Side-chain replacements in a minibinder for a JAB1/MPN/MOV34 protein

The target, a JAB1/MPN/MOV34 metalloenzyme domain-containing protein from Chloroflexota: MILRLRQAHQAQIRAHVERGYPAEACGIFLGREVDGVRIVERLRLVDNRWADPEEQTHRFLIPPEEVLAAEREAVAEGLEILGFFHSHPDHPARPSNFDREHAWPWYAYLIVSVENGRAIDWRVWELKEDRSAFVERTLEVVP

The starting binder, 63 residues long: MKEVKSEYLEIVFDENGKPFRLYRFALEGKRPLFFAYDAEKPAAESKEQAEKAAEILKEILNQ

Backbone model:
């Protein structure tokens, strides 16, 4: 599987994850799949930096209401939810056990490492069907 | 008419050990969706939220 982003969309994700630092930021990819390529056409940026600072227990989870809204937009536009992204402030762009426990098979998971406020590493992961481990996939950025 | 079915799967935990009830939503002709609900609330509230989400998804799917 290949996740394909336009440069404009990557710039939006970069700004979003850098603006959210040191908190985790997340979002949803909408688009279509053609011959094993997941072509992102729309982004839904989820702003969780306003989440209750004393209850920082949900910053990695996209709320059901955001996913419902994404599905509504996808159906209205003839698109699909292709996957999700989130940032790792001052940590590698690799999935944690928490990421594995909250991931779904098939979807693309883009993890962006934001070190000292700068997005420095971008990696795409796919959870195996048995949910035992992530496999790294390809990020392709196009104009 | 396309159908949506919800199913409780398991308890999952966030980084702070807070528990969530994970539900799988089977959408006819589409990939499943997964929602996690606060497990510190009564289980009946999670079930009610999942049933409401399934009805909303069914409405969306049949637009």
């Amino acid at each position: 599987m290949i996740l394909r982003l336009r440069q404009a969309h990557q710039a939006q994700i970069r700004a979003h994850v850098e603006r959210g630092y040191p908190a985790e930021a997340c979002g949803i990819f909408l688009g279509r799949e053609v011959d094993g390529v997941r072509i992102v056409e729309r982004l839904r940026l989820v702003d969780n930096r306003w989440a209750d600072p004393e209850e920082q227990t949900h910053r990695f989870l996209i709320p059901p209401e955001e996913v419902l809204a994404a599905e509504r937009e996808a159906v209205a536009e003839g698109l699909e939810i292709l996957g999700f992204f989130h940032s790792h402030p001052d940590h590698p762009a690799r999935p944690s056990n928490f990421d594995r426990e909250h991931a779904w098979p098939w979807y693309a998971y883009l993890i962006v490492s934001v070190e000292n406020g700068r997005a420095i590493d971008w990696r795409v992961w796919e959870l195996k069907e048995d949910r035992s481990a992530f496999v790294e996939r390809t990020l392709e950025v196009v104009p | 008419m396309k159908e949506v079915k919800s199913e409780y799967l398991e308890i999952v935990f966030d980084e702070n050990g807070k528990p969530f009830r994970l539900y799988r939503f089977a959408l006819e002709g589409k990939r499943p969706l997964f929602f996690a609900y606060d497990a510190e609330k009564p289980a009946a509230e999670s079930k009610e939220q999942a049933e409401k989400a399934a009805e909303i998804l069914k409405e969306i799917l049949n637009q």

The site on the target includes a helix presenting nonpolar P64, V67, L68 and V75 alongside charged E71 and R72, and an aromatic stretch made of F98, H102, W104, W106 and Y107. All structures and effects on binding here are computed predictions, not measurements. Each round makes replacements in the template, meaning the best binder so far.

Round 1. Do K18->E and F34->D sacrifice binding strength?

Result: Yes, predicted strength falls, and the template stays. Binder F34, on the third strand, rests against target W104, while binder K18 has no steady partner. The variant cannot be placed reliably, but trading a ring for a charge beside tryptophan is a plausible cost.

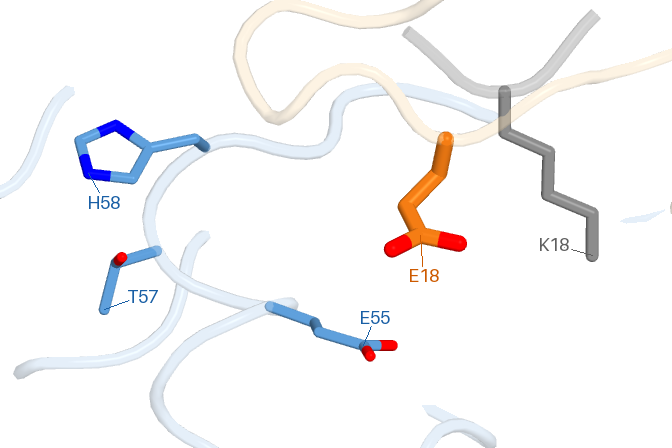
K18->E near target E55, T57 and H58, with the old side chain gray, the new one orange and target residues blue. Only one of the repeated predictions is pictured each time, with dashes for its possible hydrogen bonds; the text follows the consensus of the predictions, so the two can differ.

Round 2. Is K30->R an upgrade?

Result: Yes, a large predicted upgrade, and it becomes the template. In this binder loop, lysine forms a salt bridge with target E71. Arginine keeps it, lies against target V75 and hydrogen-bonds to the backbone of target L79, probably because its broad guanidinium group can serve several partners. Binder L9 and L27 also gain contact with target W104 and E71, respectively.

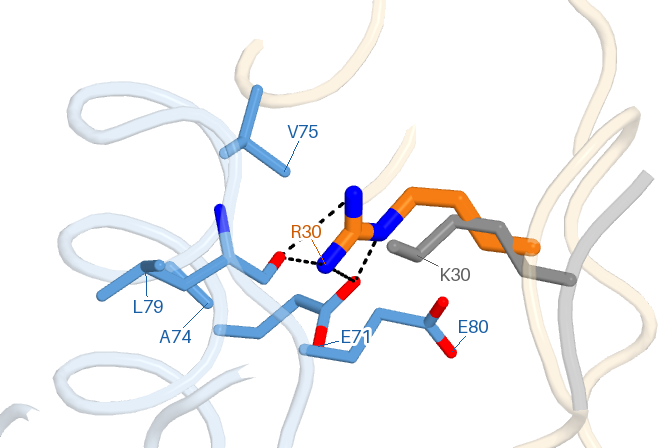
K30->R with target E71, V75 and L79.

Round 3. With E10->H and L61->I, would the binder hold the target more firmly?

Result: No, about as firmly in the prediction, so neither is kept. Position 10, on the binder's first strand, loses its salt bridge to target R131, which suggests that pairing is dispensable. On the binder helix, either residue at 61 only grazes the target, and Q63 gains contact with target V75.

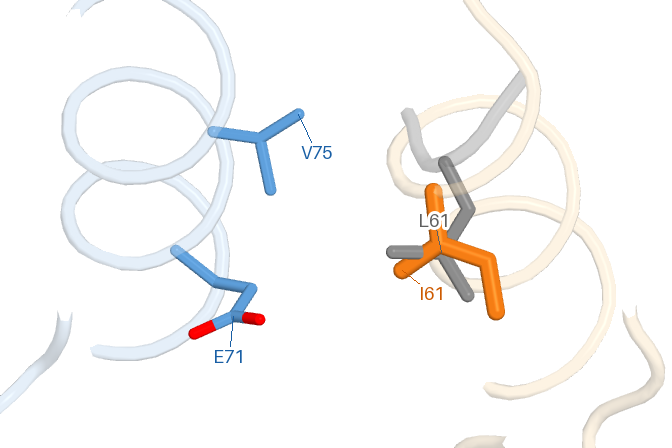
Binder L61->I beside target E71 and V75.

Round 4. Does F35->L sacrifice binding strength?

Result: No, predicted strength improves, and L35 joins the template. Both side chains reach from the third strand to target P64, V67 and L68, and binder D14 now meets target H58. The smaller leucine may fit this nonpolar patch more comfortably.

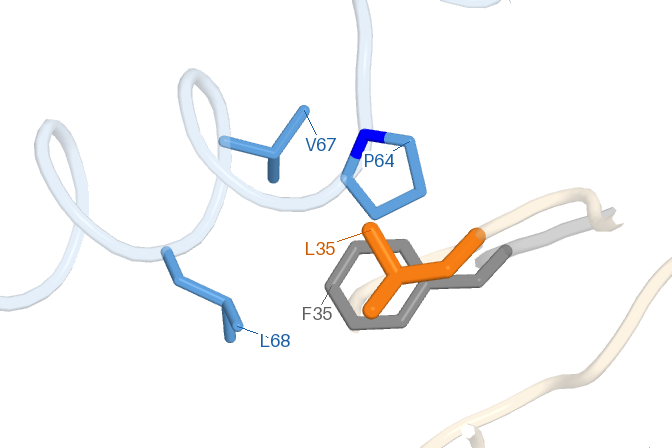
F35->L against target P64, V67 and L68.

Round 5. Is F13->Y an upgrade?

Result: No, more of a predicted sidegrade, and the template stays. This first-strand position hydrogen-bonds to target H102 through its backbone either way, so the added hydroxyl probably matters little.

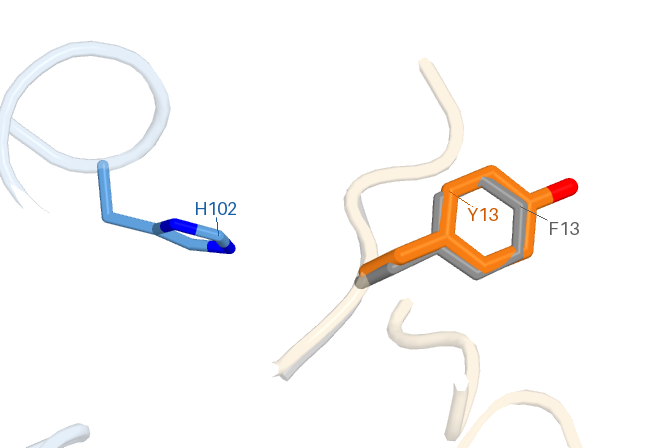
F13->Y beside target H102.

Round 6. Would R31->F give the binder a firmer hold?

Result: No, the modelled hold is much weaker, and R31 remains. Both loop residues lean on target W106, although binder D14 loses contact with target H58. These contacts do not explain so large a drop.

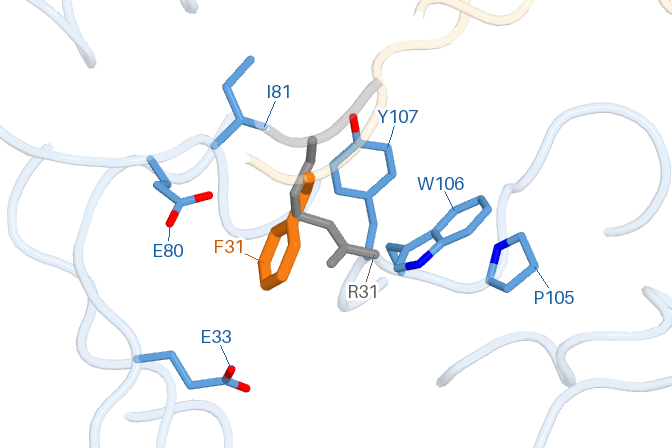
R31->F among target E80, W106 and Y107.

Round 7. Do P32->Y and D38->N sacrifice binding strength?

Result: Yes, much predicted strength is lost, and both are dropped. Binder P32 makes a backbone hydrogen bond to target Y107, while binder D38, on the third strand, has no stable contact. No dependable complex emerges. Proline may hold its loop in shape, though its effect is not isolated.

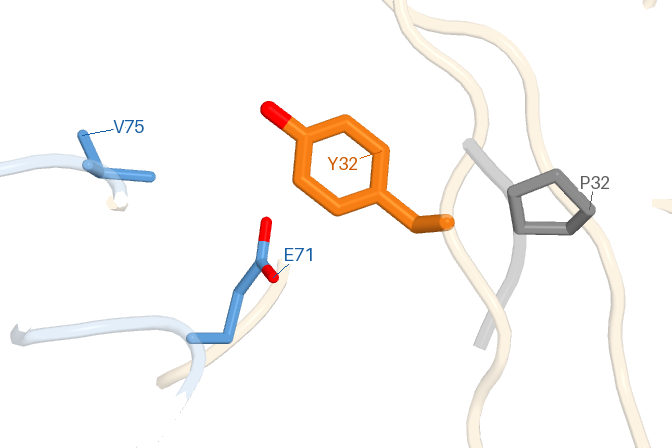
P32->Y overlaid on the template's pose, near target E71 and V75.

Round 8. Is L27->R with R30->Y an upgrade?

Result: No, a steep predicted downgrade, leaving the template unchanged. Binder L27, on the second strand, and R30 both engage target E71. The variant's placement is uncertain, but tyrosine cannot form the salt bridge, and an arginine at 27 apparently does not compensate.

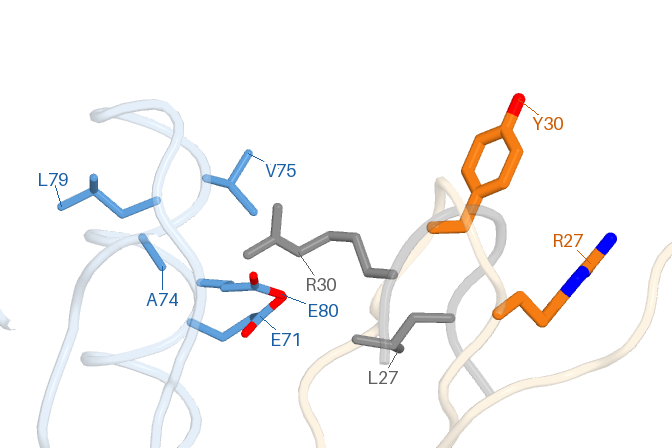
R30->Y and L27->R overlaid on the template's pose, with target E71, V75 and L79.

Round 9. With R31->W, would the binder hold on more firmly?

Result: No, it is predicted to hold far less firmly, so R31 stays. Arginine lies against target W106, whereas the tryptophan variant finds no convincing position. Since both aromatic replacements fare badly, arginine's charge or flexibility may matter here.

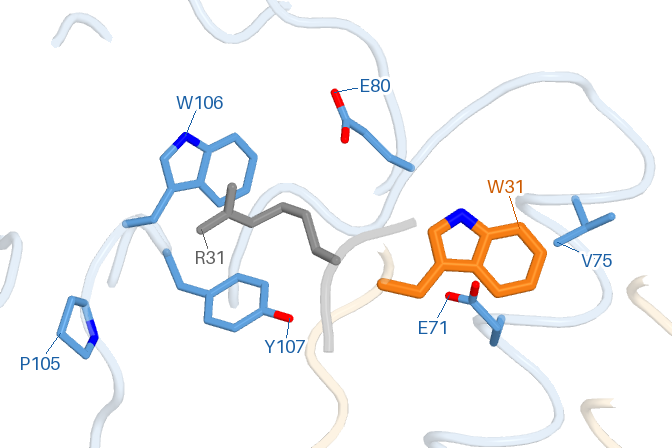
R31->W overlaid on the template's pose, near target E80, W106 and Y107.

Round 10. Do F34->L and A53->V sacrifice binding strength?

Result: Yes, computed strength drops sharply, and neither is kept. Binder L34 still meets target W104, but V53 on the binder helix loses alanine's contact with target L68. The binder shifts, bringing its R31 against target Y107 while losing its contacts with target H58 and its hydrogen bond to target H102. Either replacement could be responsible.

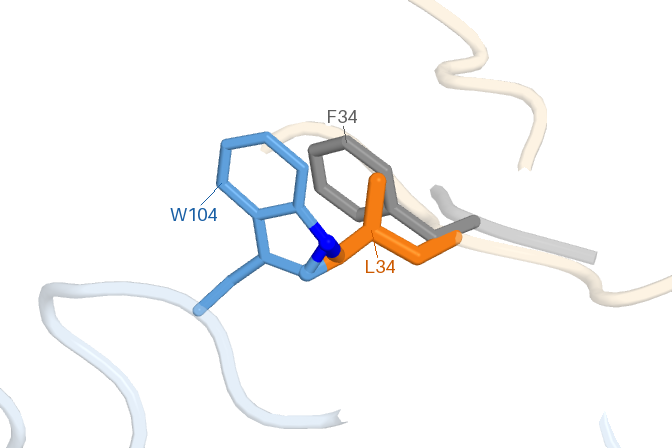
F34->L beside target W104.

Round 11. Is F13->S with F34->Y an upgrade?

Result: No, a computed sidegrade, and the template stands. Binder S13 keeps the backbone hydrogen bond to target H102, and binder Y34 still offers a ring to target W104. Binder D14 and F20 let go of target H58 at no evident net cost.

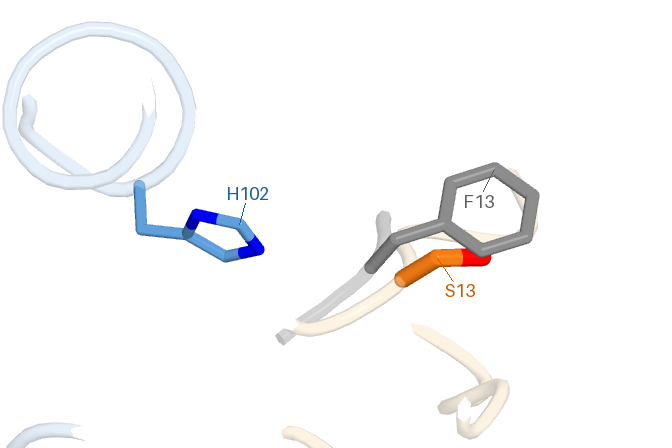
F13->S beside target H102.

Round 12. Would E10->R and A36->F make the binder hold more firmly?

Result: Yes, a firmer hold is predicted, and both enter the template. On the third strand, alanine only brushes the target, whereas phenylalanine settles against target L61 and H102. Binder R10 sits near the like-charged target R131, and binder D14 loses target H58. The new ring plausibly outweighs these costs, but neither replacement is tested alone.

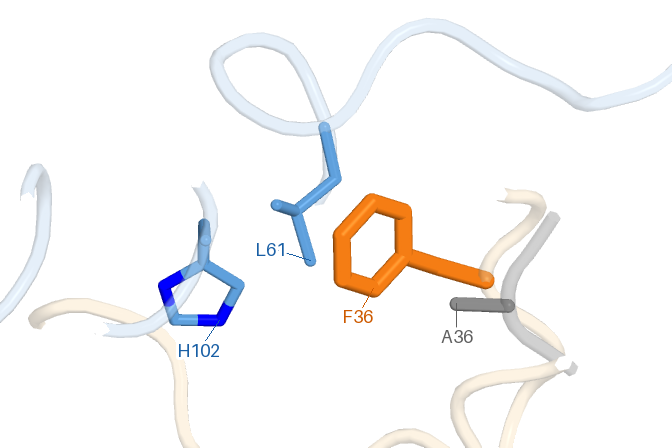
A36->F with target L61 and H102.

Round 13. Does I60->W sacrifice binding strength?

Result: Yes, expected strength declines, so I60 remains. From the binder helix, isoleucine touches target R72 and V75, while tryptophan touches target L68 and R72. Binder L33 and I56 lose target V67 and L68, respectively. The bulky ring seems to disturb neighboring packing, despite gains such as a salt bridge from binder K18 to target E55.

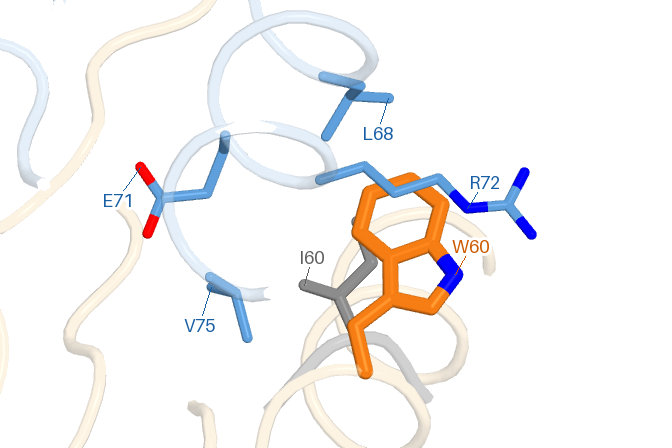
I60->W with target L68, R72 and V75.

Round 14. Is F20->Y with L35->M an upgrade?

Result: No, a large predicted downgrade, and both are discarded. Binder F20, on the second strand, sits against target H58 and L61, and binder L35 against target P64 and V67. An extra hydroxyl or a more flexible chain might spoil these fits, but without a reliable complex the cause stays open.

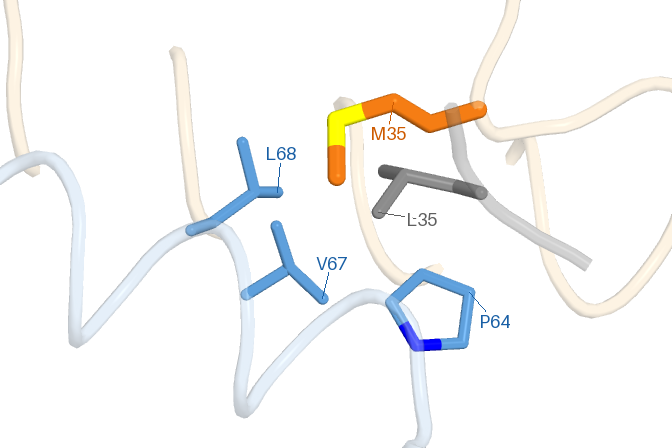
L35->M near target P64, V67 and L68.

Round 15. With E15->F and L61->T, would the binder grip more firmly?

Result: No, the predicted grip is far weaker, and the template stays. Binder loop residue E15 rests on target F60 and F98, close to the like-charged target E24, while binder L61 skims target V75. Removing that repulsion looks helpful, yet the variant has no clear placement, and the contacts do not say why.

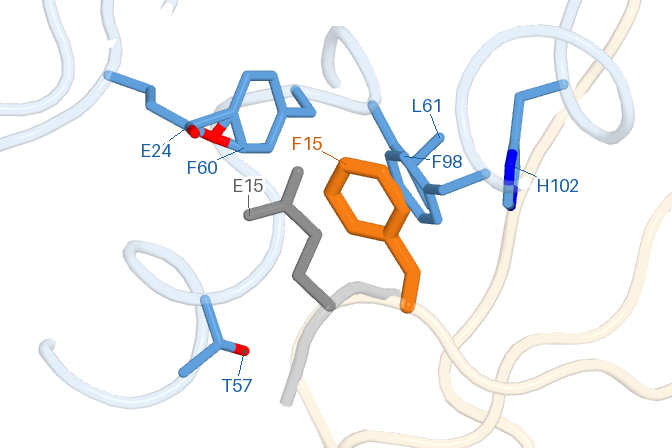
E15->F overlaid on the template's pose, near target E24, F60 and F98.

Round 16. Do R30->N and L57->W sacrifice binding strength?

Result: Yes, the predicted loss is large, and neither is retained. No trustworthy arrangement emerges. Asparagine is neutral and probably too short to span target E71, V75 and L79 as arginine does. Tryptophan may also crowd the spot where the binder helix's L57 meets target L68 and E71.

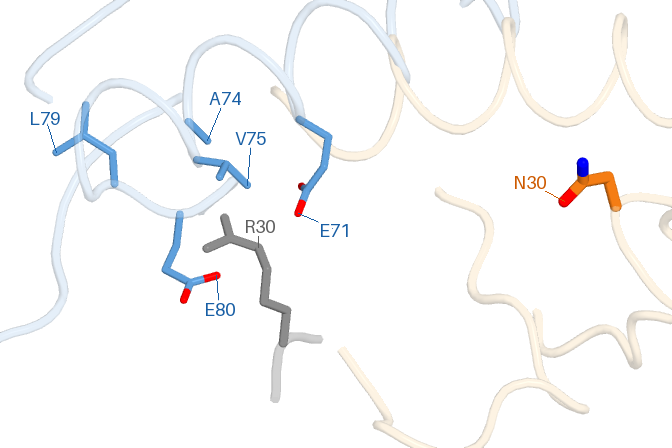
R30->N overlaid on the template's pose, with target E71, V75 and L79.

Round 17. Is F34->V an upgrade?

Result: No, a predicted sidegrade, so F34 stays. Valine keeps target W104 but loses target Y107, and binder L22 leaves target W104. New polar contacts, binder D14 to target H58 and binder K18 to target E55, may compensate. This tolerance hints that A53->V is the costlier part of round 10.

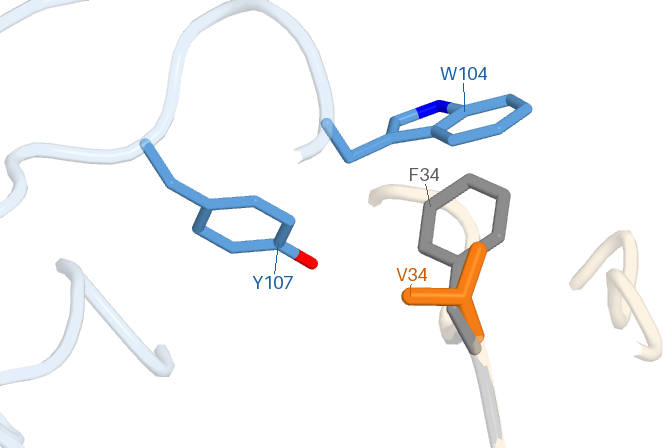
F34->V beside target W104 and Y107.

Round 18. Would L9->R make the binder hold more firmly?

Result: No, the expected hold is about the same, and L9 remains. This first-strand position loses its contact with target W104, and binder I56 loses target L68. Other binder residues around W104 may make the leucine dispensable.

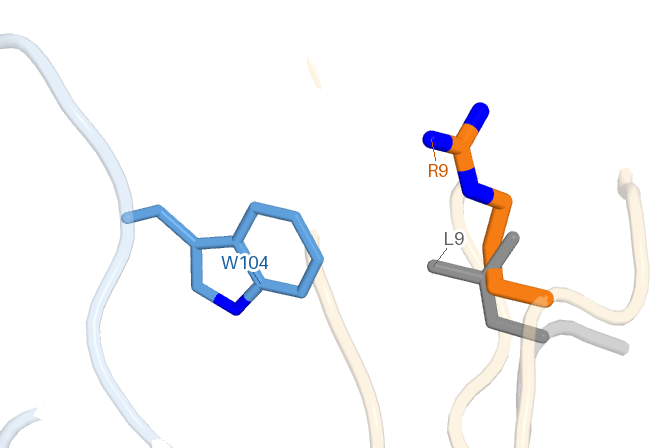
L9->R near target W104.

Round 19. Does L57->I sacrifice binding strength?

Result: Yes, predicted strength falls steeply, and L57 stays. Leucine fits against target L68 and E71, while the isoleucine variant cannot be positioned with confidence. The two are the same size, so branching nearer the backbone probably upsets the packing or the binder helix.

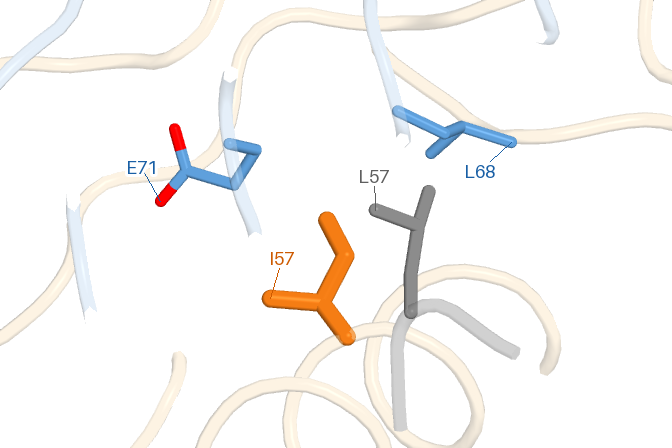
L57->I overlaid on the template's pose, beside target L68 and E71.

The best design is the template from round 12, carrying E10->R, K30->R, F35->L and A36->F. It ranks far above the start, and its interface is predicted with confidence.

Its sequence: MKEVKSEYLRIVFDENGKPFRLYRFALEGRRPLFLFYDAEKPAAESKEQAEKAAEILKEILNQ

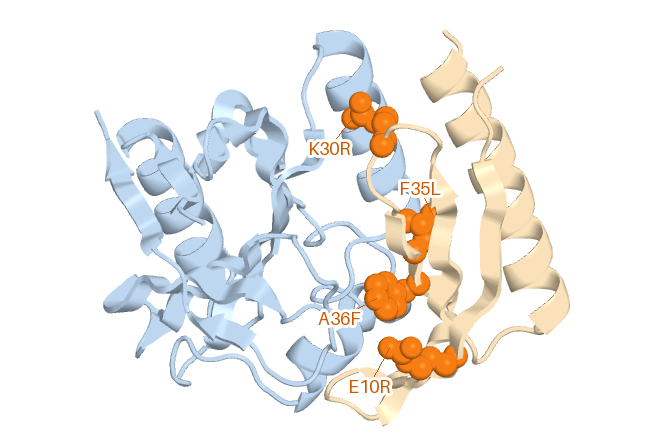
The whole final complex, with the target pale blue, the binder pale orange and side chains that differ from the start as orange spheres.

The predictions favor arginine at binder position 30, reaching target E71, V75 and L79, followed by R31 against target W106 and P32 bonded to target Y107. Along the target helix they favor aliphatic side chains of particular shapes: leucine at binder 35 and 57, and isoleucine at 60. Paired replacements give more tentative support to binder F36 against target L61 and H102, and to keeping binder E15, F20 and A53.

Binder positions 9, 10 and 13 appear permissive, and 34 accepts phenylalanine, tyrosine or valine against target W104. The predictions argue against aromatic rings at 31, isoleucine at 57 and tryptophan at 60, and, less certainly, against an acid at 34 or the loss of R30 or P32.